The target was a DUF1344 domain-containing protein from Rhizobiaceae, and the chain used may be just one domain of it.

Target sequence: MRFVVATLLATASFLSPISGFAESADVEATIKKVDTANLVLTLDDGKTYQAPEEFNFDGLEAGVKVIVFYTEVDGKRVINDLDIVK

The site lay across a set of strands and their adjoining loops, and the binder was a three-helix minibinder of 69 residues.

Starting binder: PKELIAVAEAYRNDMRKLAQMKGESKARRRLEKNIMFLYKRIVTLTEKEIKKTGSPEATIQMVLTILNQ

Co-folded model of the target and the binder:
């Protein structure tokens, strides 16, 4: 299933510009709080970011600087993934 | 499936933005990285939707329709 899905999506084409519901963005900030039970990161920008199911929190703790890539879904910031900044 | 639709739309929009950019830049590298993350999310979310609905062909067609808009 995954191989078939991945192969089909690789052939997508671009026909016209259409504004959708979602905006993708990134933010560079320092982690303020990690809530692994609820899958939430709070950054020092005062905002919360929702991690997807089975997200790997290794190396993530208060004081760690990150670049979070996210998509807004119904006003929630859903993490696509993140990088730790050294 | 709101999350799948949103992520597919963001991927489409980012791919179009990348096609308009010229040369190397920090902004381009960040965009390319986000596109890769979105692609992985689309695959995962599509698989979840197929399991939920039992409808692989309908799910894949919905995603391809979004990507081609």
């Amino acid at each position: 299933m995954r191989f078939v899905v991945a192969t089909l999506l690789a052939t997508a084409s671009f026909l016209s510009p259409i504004s959708g519901f979602a905006e993708s963005a990134d933010v560079e900030a320092t982690i303020k709080k990690v809530d692994t039970a609820n899958l939430v990161l709070t950054l020092d920008d005062g905002k919360t970011y929702q991690a997807p199911e089975e997200f790997n929190f290794d190396g993530l703790e208060a004081g760690v600087k990150v670049i979070v890539f996210y998509t807004e879904v119904d006003g929630k910031r859903v993490i696509n993934d993140l990088d730790i900044v050294k | 499936p709101k999350e799948l639709i949103a992520v597919a739309e963001a991927y489409r929009n980012d791919m179009r933005k990348l096609a308009q950019m010229k040369g190397e830049s920090k902004a381009r590298r960040r965009l390319e990285k986000n596109i890769m993350f979105l692609y992985k999310r689309i695959v995962t979310l599509t698989e979840k939707e197929i399991k939920k609905t039992g409808s692989p062909e309908a799910t894949i067609q919905m995603v391809l329709t979004i990507l081609n808009q």

On the target, I67 and F69 offered a hydrophobic patch, accompanied by polar S24 and N80 and by the acids D26, E28, E53, E54, D74 and D83. The binder met this surface mainly with helix 2, while parts of all three helices also touched the target's N-terminal stretch. All structures and binding outcomes here were computed, and none was measured in an assay.

The first round made the replacement E9→D in helix 1, where the glutamate only grazed target F21 and A22. Placed in the starting design, our first baseline, it left predicted binding about where it was. The shorter aspartate lay against target A22 and hydrogen-bonded to its backbone, apparently to little profit, and was not kept.

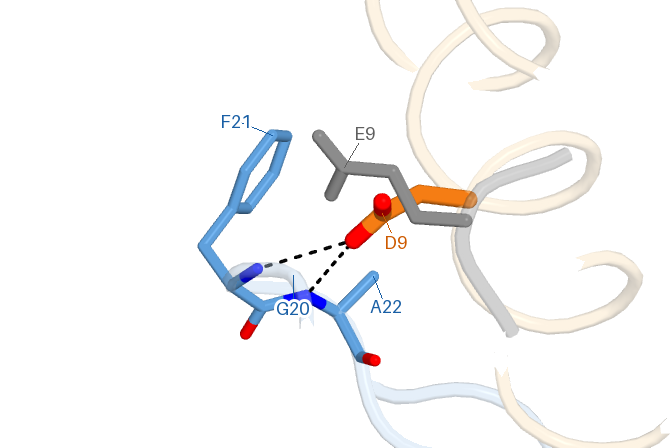
E9→D beside target G20, F21 and A22, with the old side chain in gray, the new one in orange and target residues in blue. Dashes in these pictures mark polar contacts in a single prediction; some don't hold up in repeat predictions, and the text doesn't count them.

Round 2 combined V43→M in helix 2 with Q69→A at the C-terminus. The valine had rested on target R2 and A6, and the glutamine's backbone had hydrogen-bonded to target S16. Under this pair, predicted affinity hardly moved, and the baseline stayed. Neither new residue held a steady contact, suggesting that these links to the target's N-terminal stretch were dispensable.

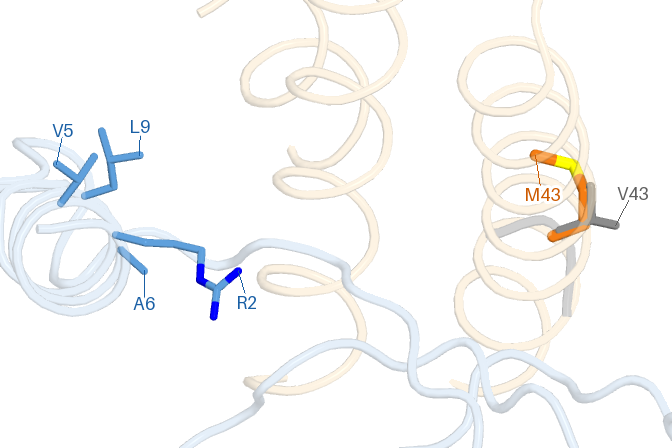
V43→M with target R2, V5, A6 and L9.

Round 3 tried R16→H in helix 1 and R41→N in helix 2. The first arginine had hydrogen-bonded to the backbone of target S16, and the second had lain against target P52 and N80. Predicted affinity turned out lower. The complex could not be placed reliably. Both replacements gave up reach and positive charge against an acidic site, but either could have been responsible.

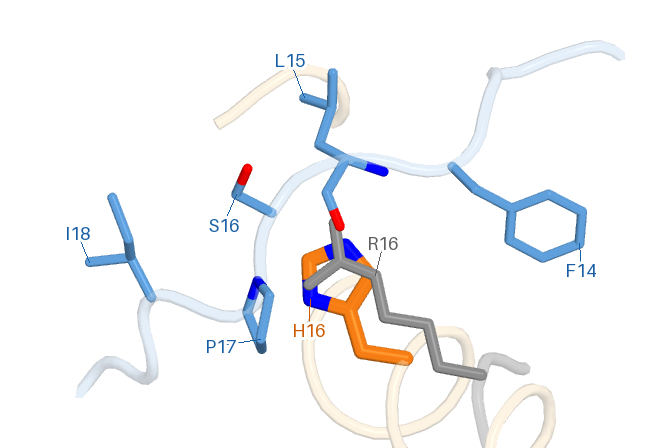
R16→H with target residues F14 through I18.

Round 4 paired E9→M, at the position grazing target F21 and A22, with L38→F in helix 2, where leucine touched target N80. Together they shifted modelled binding sharply for the worse. No dependable pose emerged. A phenyl ring may have crowded target N80, though the methionine could not be excluded.

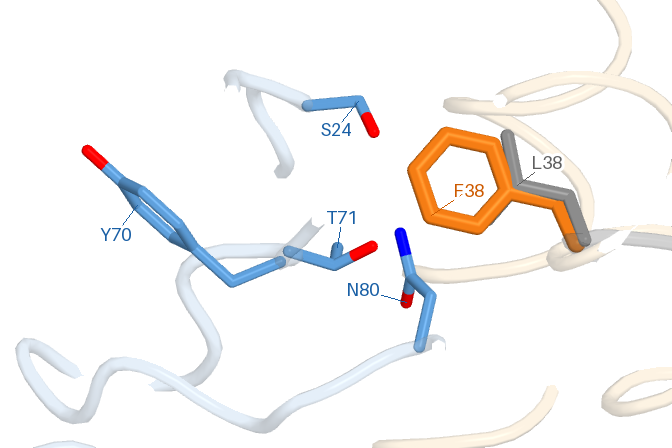
L38→F, laid onto the earlier design's pose, with target S24, Y70, T71 and N80.

Round 5 brought A10→I in helix 1, where alanine brushed target S24 and T71, and L67→D in helix 3, where leucine rested on target A12. Predicted affinity fell steeply. The binding geometry became uncertain, so crowding by the branched isoleucine and the cost of a charge in a hydrophobic position remained only plausible explanations.

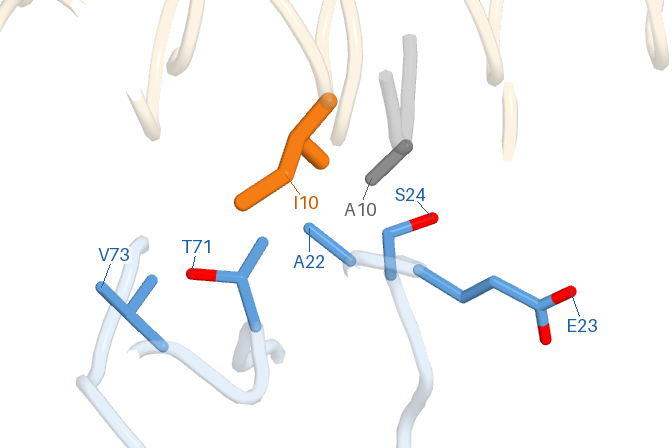
A10→I with target A22, E23, S24, T71 and V73.

Round 6 made K48→R in helix 2, where lysine formed a salt bridge with target E53, and L67→F at the contact with target A12. Computed affinity came out essentially unchanged, and neither was kept. The arginine bridged both target E53 and E54, while the phenylalanine merely skimmed target S13. Preserving charge at one position and hydrophobicity at the other seemed sufficient.

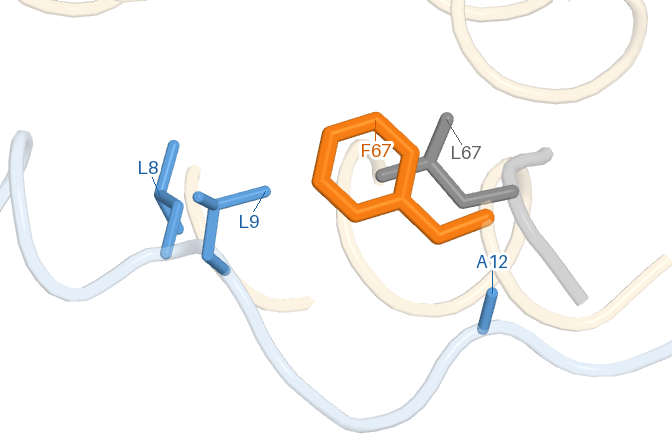
L67→F with target L8, L9 and A12.

Round 7 tested V7→A alone, at a helix 1 position with no steady target contact. It shifted predicted binding very favorably and gave a new baseline. The alanine made no steady contact either, but binder R30 now packed against target D26, and binder N34 hydrogen-bonded to the backbone of target A25. The effect was presumably indirect, with a smaller, more helix-friendly residue letting the bundle seat better.

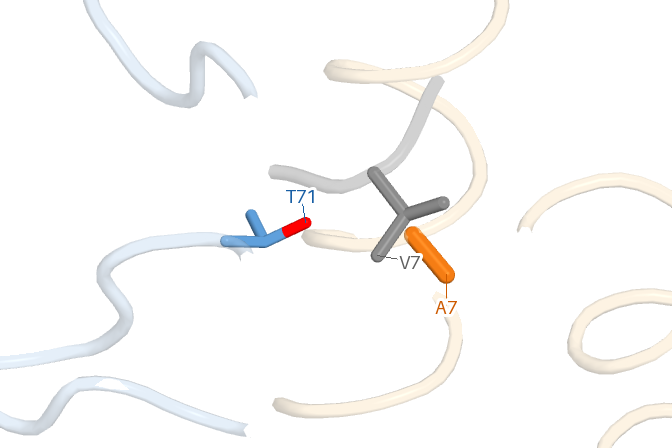
V7→A with target T71.

Round 8 introduced N34→S and E47→I in helix 2. The asparagine had touched target F69 and hydrogen-bonded to target S24, N80 and the A25 backbone, while the glutamate by then had no stable partner. Predicted affinity moved upward, and both joined the baseline. The serine kept only the contact with target F69, the isoleucine found none, and binder A6 left target V73. These contacts did not explain the gain, although removing a negative charge may have helped against this acidic site.

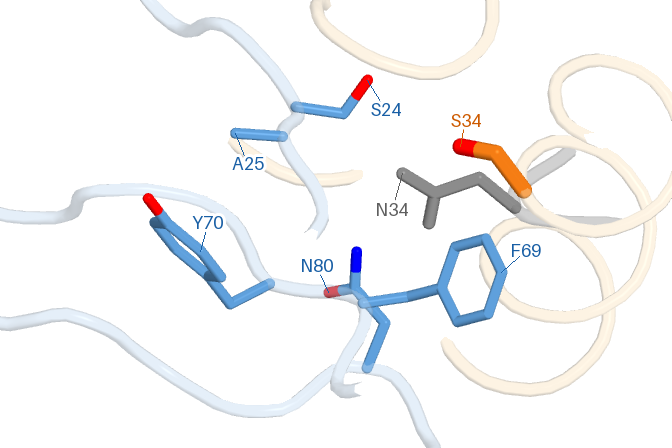
N34→S with target S24, A25, F69, Y70 and N80.

Round 9 made Y39→L and I42→Y in helix 2, where the tyrosine now just brushed target L9 and the isoleucine had no lasting contact. Modelled affinity turned out much lower. Neither new residue engaged the target, and binder N13 lost its hydrogen bond to the backbone of target A22. Disturbed packing within the binder was a possible cause.

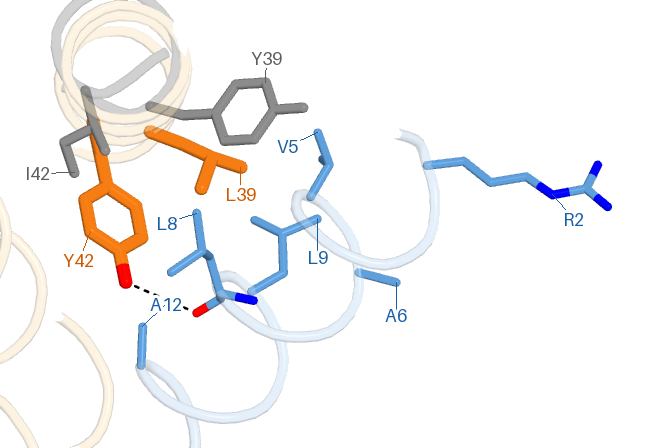
Y39→L and I42→Y with target R2, V5, A6, L8, L9 and A12.

Round 10 put A10→T and R16→K into helix 1. The alanine had lightly touched target A22, E23, S24 and T71, and the arginine had hydrogen-bonded to the backbone of target S16 and I18. The pair shifted predicted binding very unfavorably. Threonine hydrogen-bonded to the backbone of target A22 and packed against S24, but lysine held nothing steadily. The cost may have come from the lost guanidinium, the extra bulk at position 10, or both.

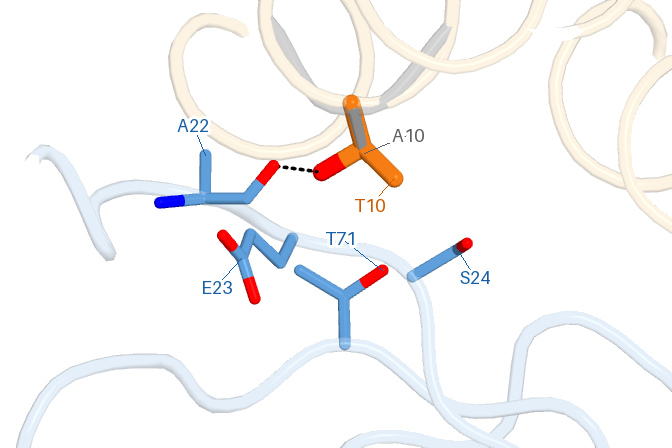
A10→T, with the old binder laid onto the new pose, beside target A22, E23, S24 and T71.

Round 11 combined K33→E in helix 2 with L64→P in helix 3. The lysine had lain on target F69 and formed a salt bridge with D83, and the leucine had touched target L8. Predicted affinity dropped sharply. The glutamate still touched target F69 but brought a like charge close to D83, and the proline lost the leucine's contact. The pose shifted, with binder E9 settling on target A22. Repulsion and a disrupted helix could both have contributed.

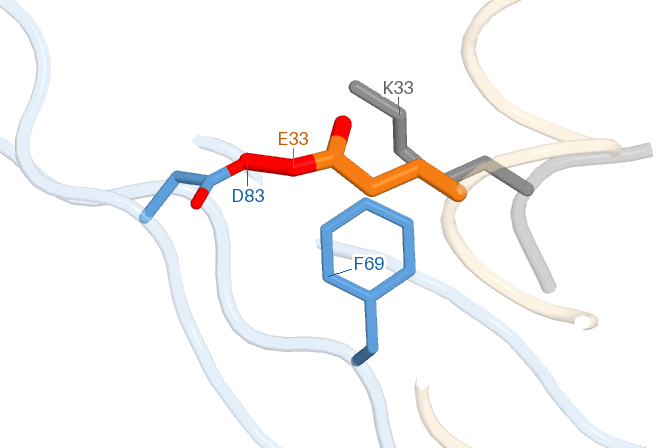
K33→E with target F69 and D83.

Round 12 tested D14→T in helix 1, where aspartate hydrogen-bonded to target S24. Computed affinity turned out far lower. Threonine also bonded to that serine, so the contacts did not account for the loss. Perhaps the carboxylate itself mattered, or the β-branched residue sat poorly in the helix.

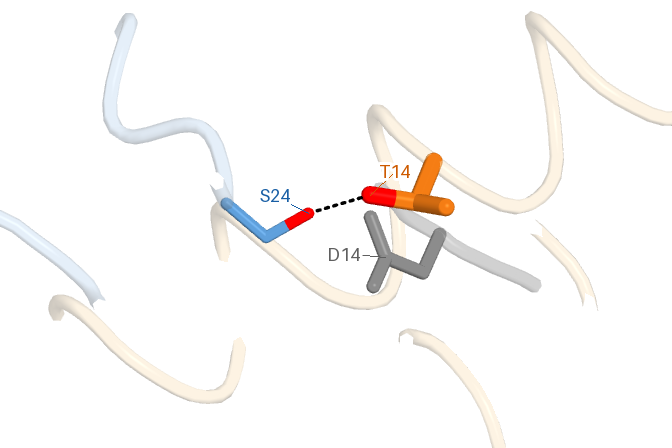
D14→T with target S24.

Round 13 returned to the lysine on target F69 and D83, with K33→H alone. It shifted predicted binding unfavorably. Histidine still touched target F69, but a hydrogen bond to D83 replaced the salt bridge. A shorter, mostly neutral side chain was apparently a poorer partner for that acid.

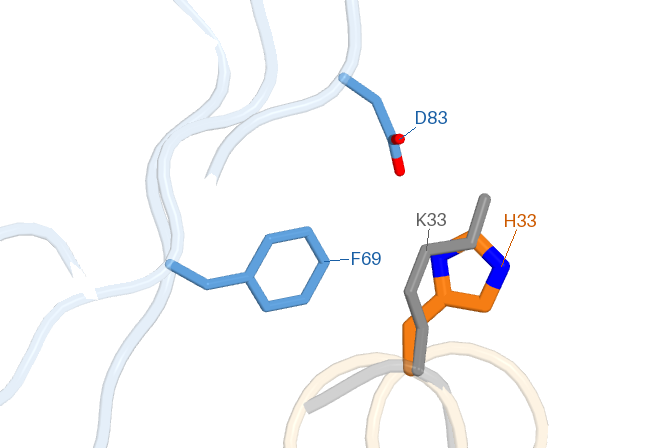
K33→H with target F69 and D83.

Round 14 made R30→K and R41→V in helix 2. Binder R30 had stretched over target I67 and F69 and formed salt bridges with D26 and E28, while binder R41 lay against target P52 and N80. Expected affinity fell a long way. With no trustworthy pose, the cause was unclear: lysine keeps the charge but lacks arginine's broad hydrogen-bonding head, and valine loses both charge and reach.

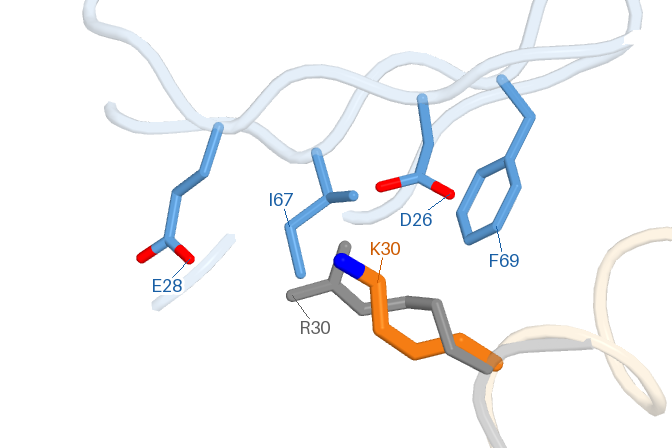
R30→K, laid onto the earlier design's pose, with target D26, E28, I67 and F69.

Round 15 tried Y39→F and L67→I, at residues in glancing contact with target L9 and A12, respectively. Predicted affinity came out lower. The phenylalanine packed against target A6, L9 and A10, while the isoleucine had no steady contact. More packing on the N-terminal stretch seemingly did not make up for the lost hydroxyl or the change in helix 3.

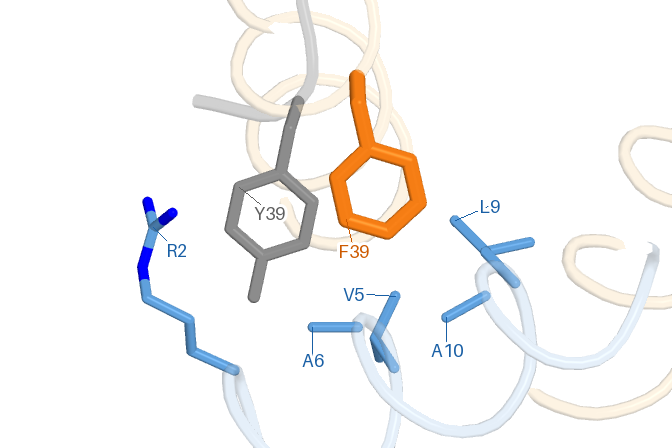
Y39→F with target R2, V5, A6, L9 and A10.

Round 16 placed S34→M and T44→I in helix 2, where the serine touched target F69 and the threonine had no regular partner. They shifted modelled binding favorably and were carried forward. Methionine spread across target S24, A25 and F69, and isoleucine met target E54, although binder N13 lost its hydrogen bond to target A22. Larger nonpolar side chains probably filled the interface better, but their contributions could not be separated.

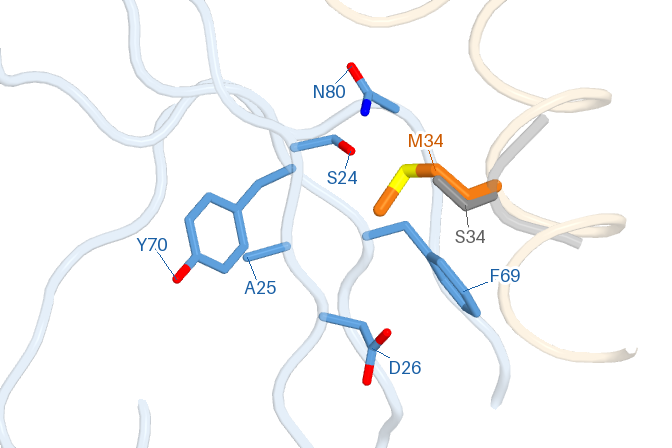
S34→M with target S24, A25, D26, F69, Y70 and N80.

Round 17 combined A6→L in helix 1, where alanine again touched target V73, with R30→P, at the arginine engaging target D26, I67 and F69. Predicted affinity moved far downward. No reliable arrangement was found. Proline cannot form the salt bridge and would likely distort helix 2, and the leucine may have added crowding.

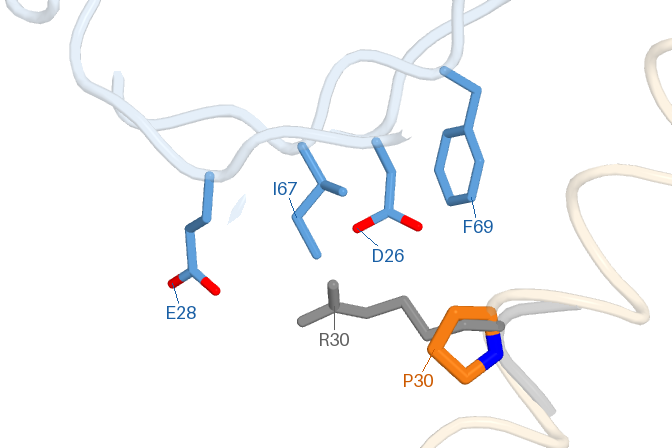
R30→P, laid onto the earlier design's pose, with target D26, E28, I67 and F69.

Round 18 made R30→L and K33→I, at residues that shared target F69 and formed salt bridges with target D26 and D83, respectively. Computed affinity turned out much lower. The binder had no well-defined pose, suggesting that hydrophobic side chains alone could not stand in for these charged ones.

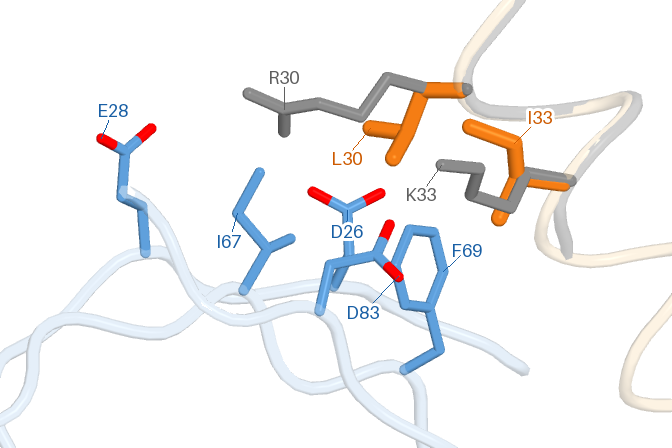
R30→L and K33→I, laid onto the earlier design's pose, with target D26, E28, I67, F69 and D83.

Round 19 paired L38→S, at the leucine against target N80, with K48→A, at the lysine bridging target E53 and E54. They shifted predicted binding strongly for the worse. The complex could not be modelled with confidence. Lost packing, lost charge pairing or both may have been the cause.

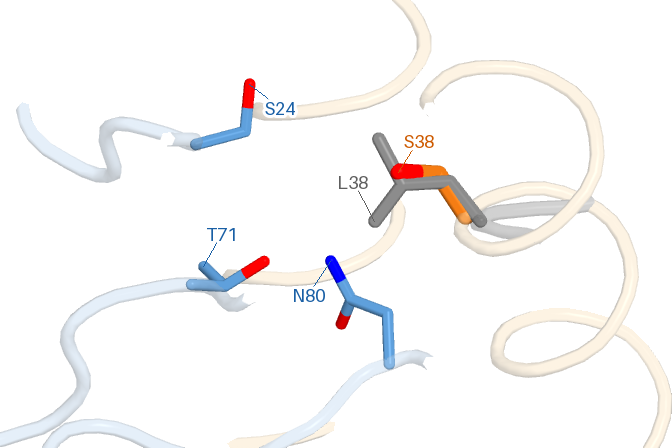
L38→S, laid onto the earlier design's pose, with target S24, T71 and N80.

The best design was the baseline from round 16, which carried V7→A, N34→M (by way of serine), T44→I and E47→I. It was predicted to bind far better than the start, with a confidently modelled interface.

Final binder: PKELIAAAEAYRNDMRKLAQMKGESKARRRLEKMIMFLYKRIVILTIKEIKKTGSPEATIQMVLTILNQ

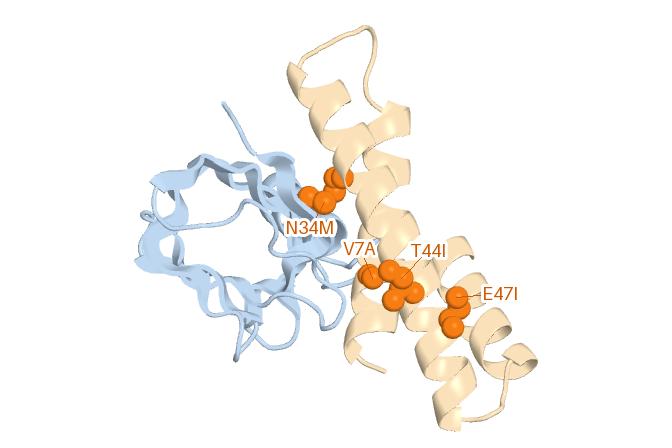
The whole final complex, with the target in pale blue, the binder in pale orange and side chains that differ from the start as orange spheres.

Against this target, the predictions favored a helix 2 that covered the hydrophobic patch and offered positive charge to the nearby acids. Binder R30 and K33 did both, lying on target F69 and pairing with target D26 and D83. Binder R41 paired with target E54, and position 48 with target E53 and E54, where lysine or arginine seemed to serve. Nonpolar packing came from binder M34, L38 and I44, along with F37, which was never varied. On helix 1, the favored design had alanines at 6, 7 and 10, D14 bonded to target S24, and the untested K2 paired with target D74. Alanine at 7 was the only gain traced to a single replacement.

The predictions argued against histidine at 33 and threonine at 14. Less certainly, because the replacements came in pairs, they also disfavored removing the basic residues of the helix 2 interface, exchanging the arginines at 16 or 30, enlarging the alanines at 6 or 10, resizing binder L38, replacing binder Y39 or putting proline into a helix. Extra contact with the target's N-terminal stretch brought no predicted benefit, and the favored interface rested on the strands around target F69 and N80 and their acidic surroundings.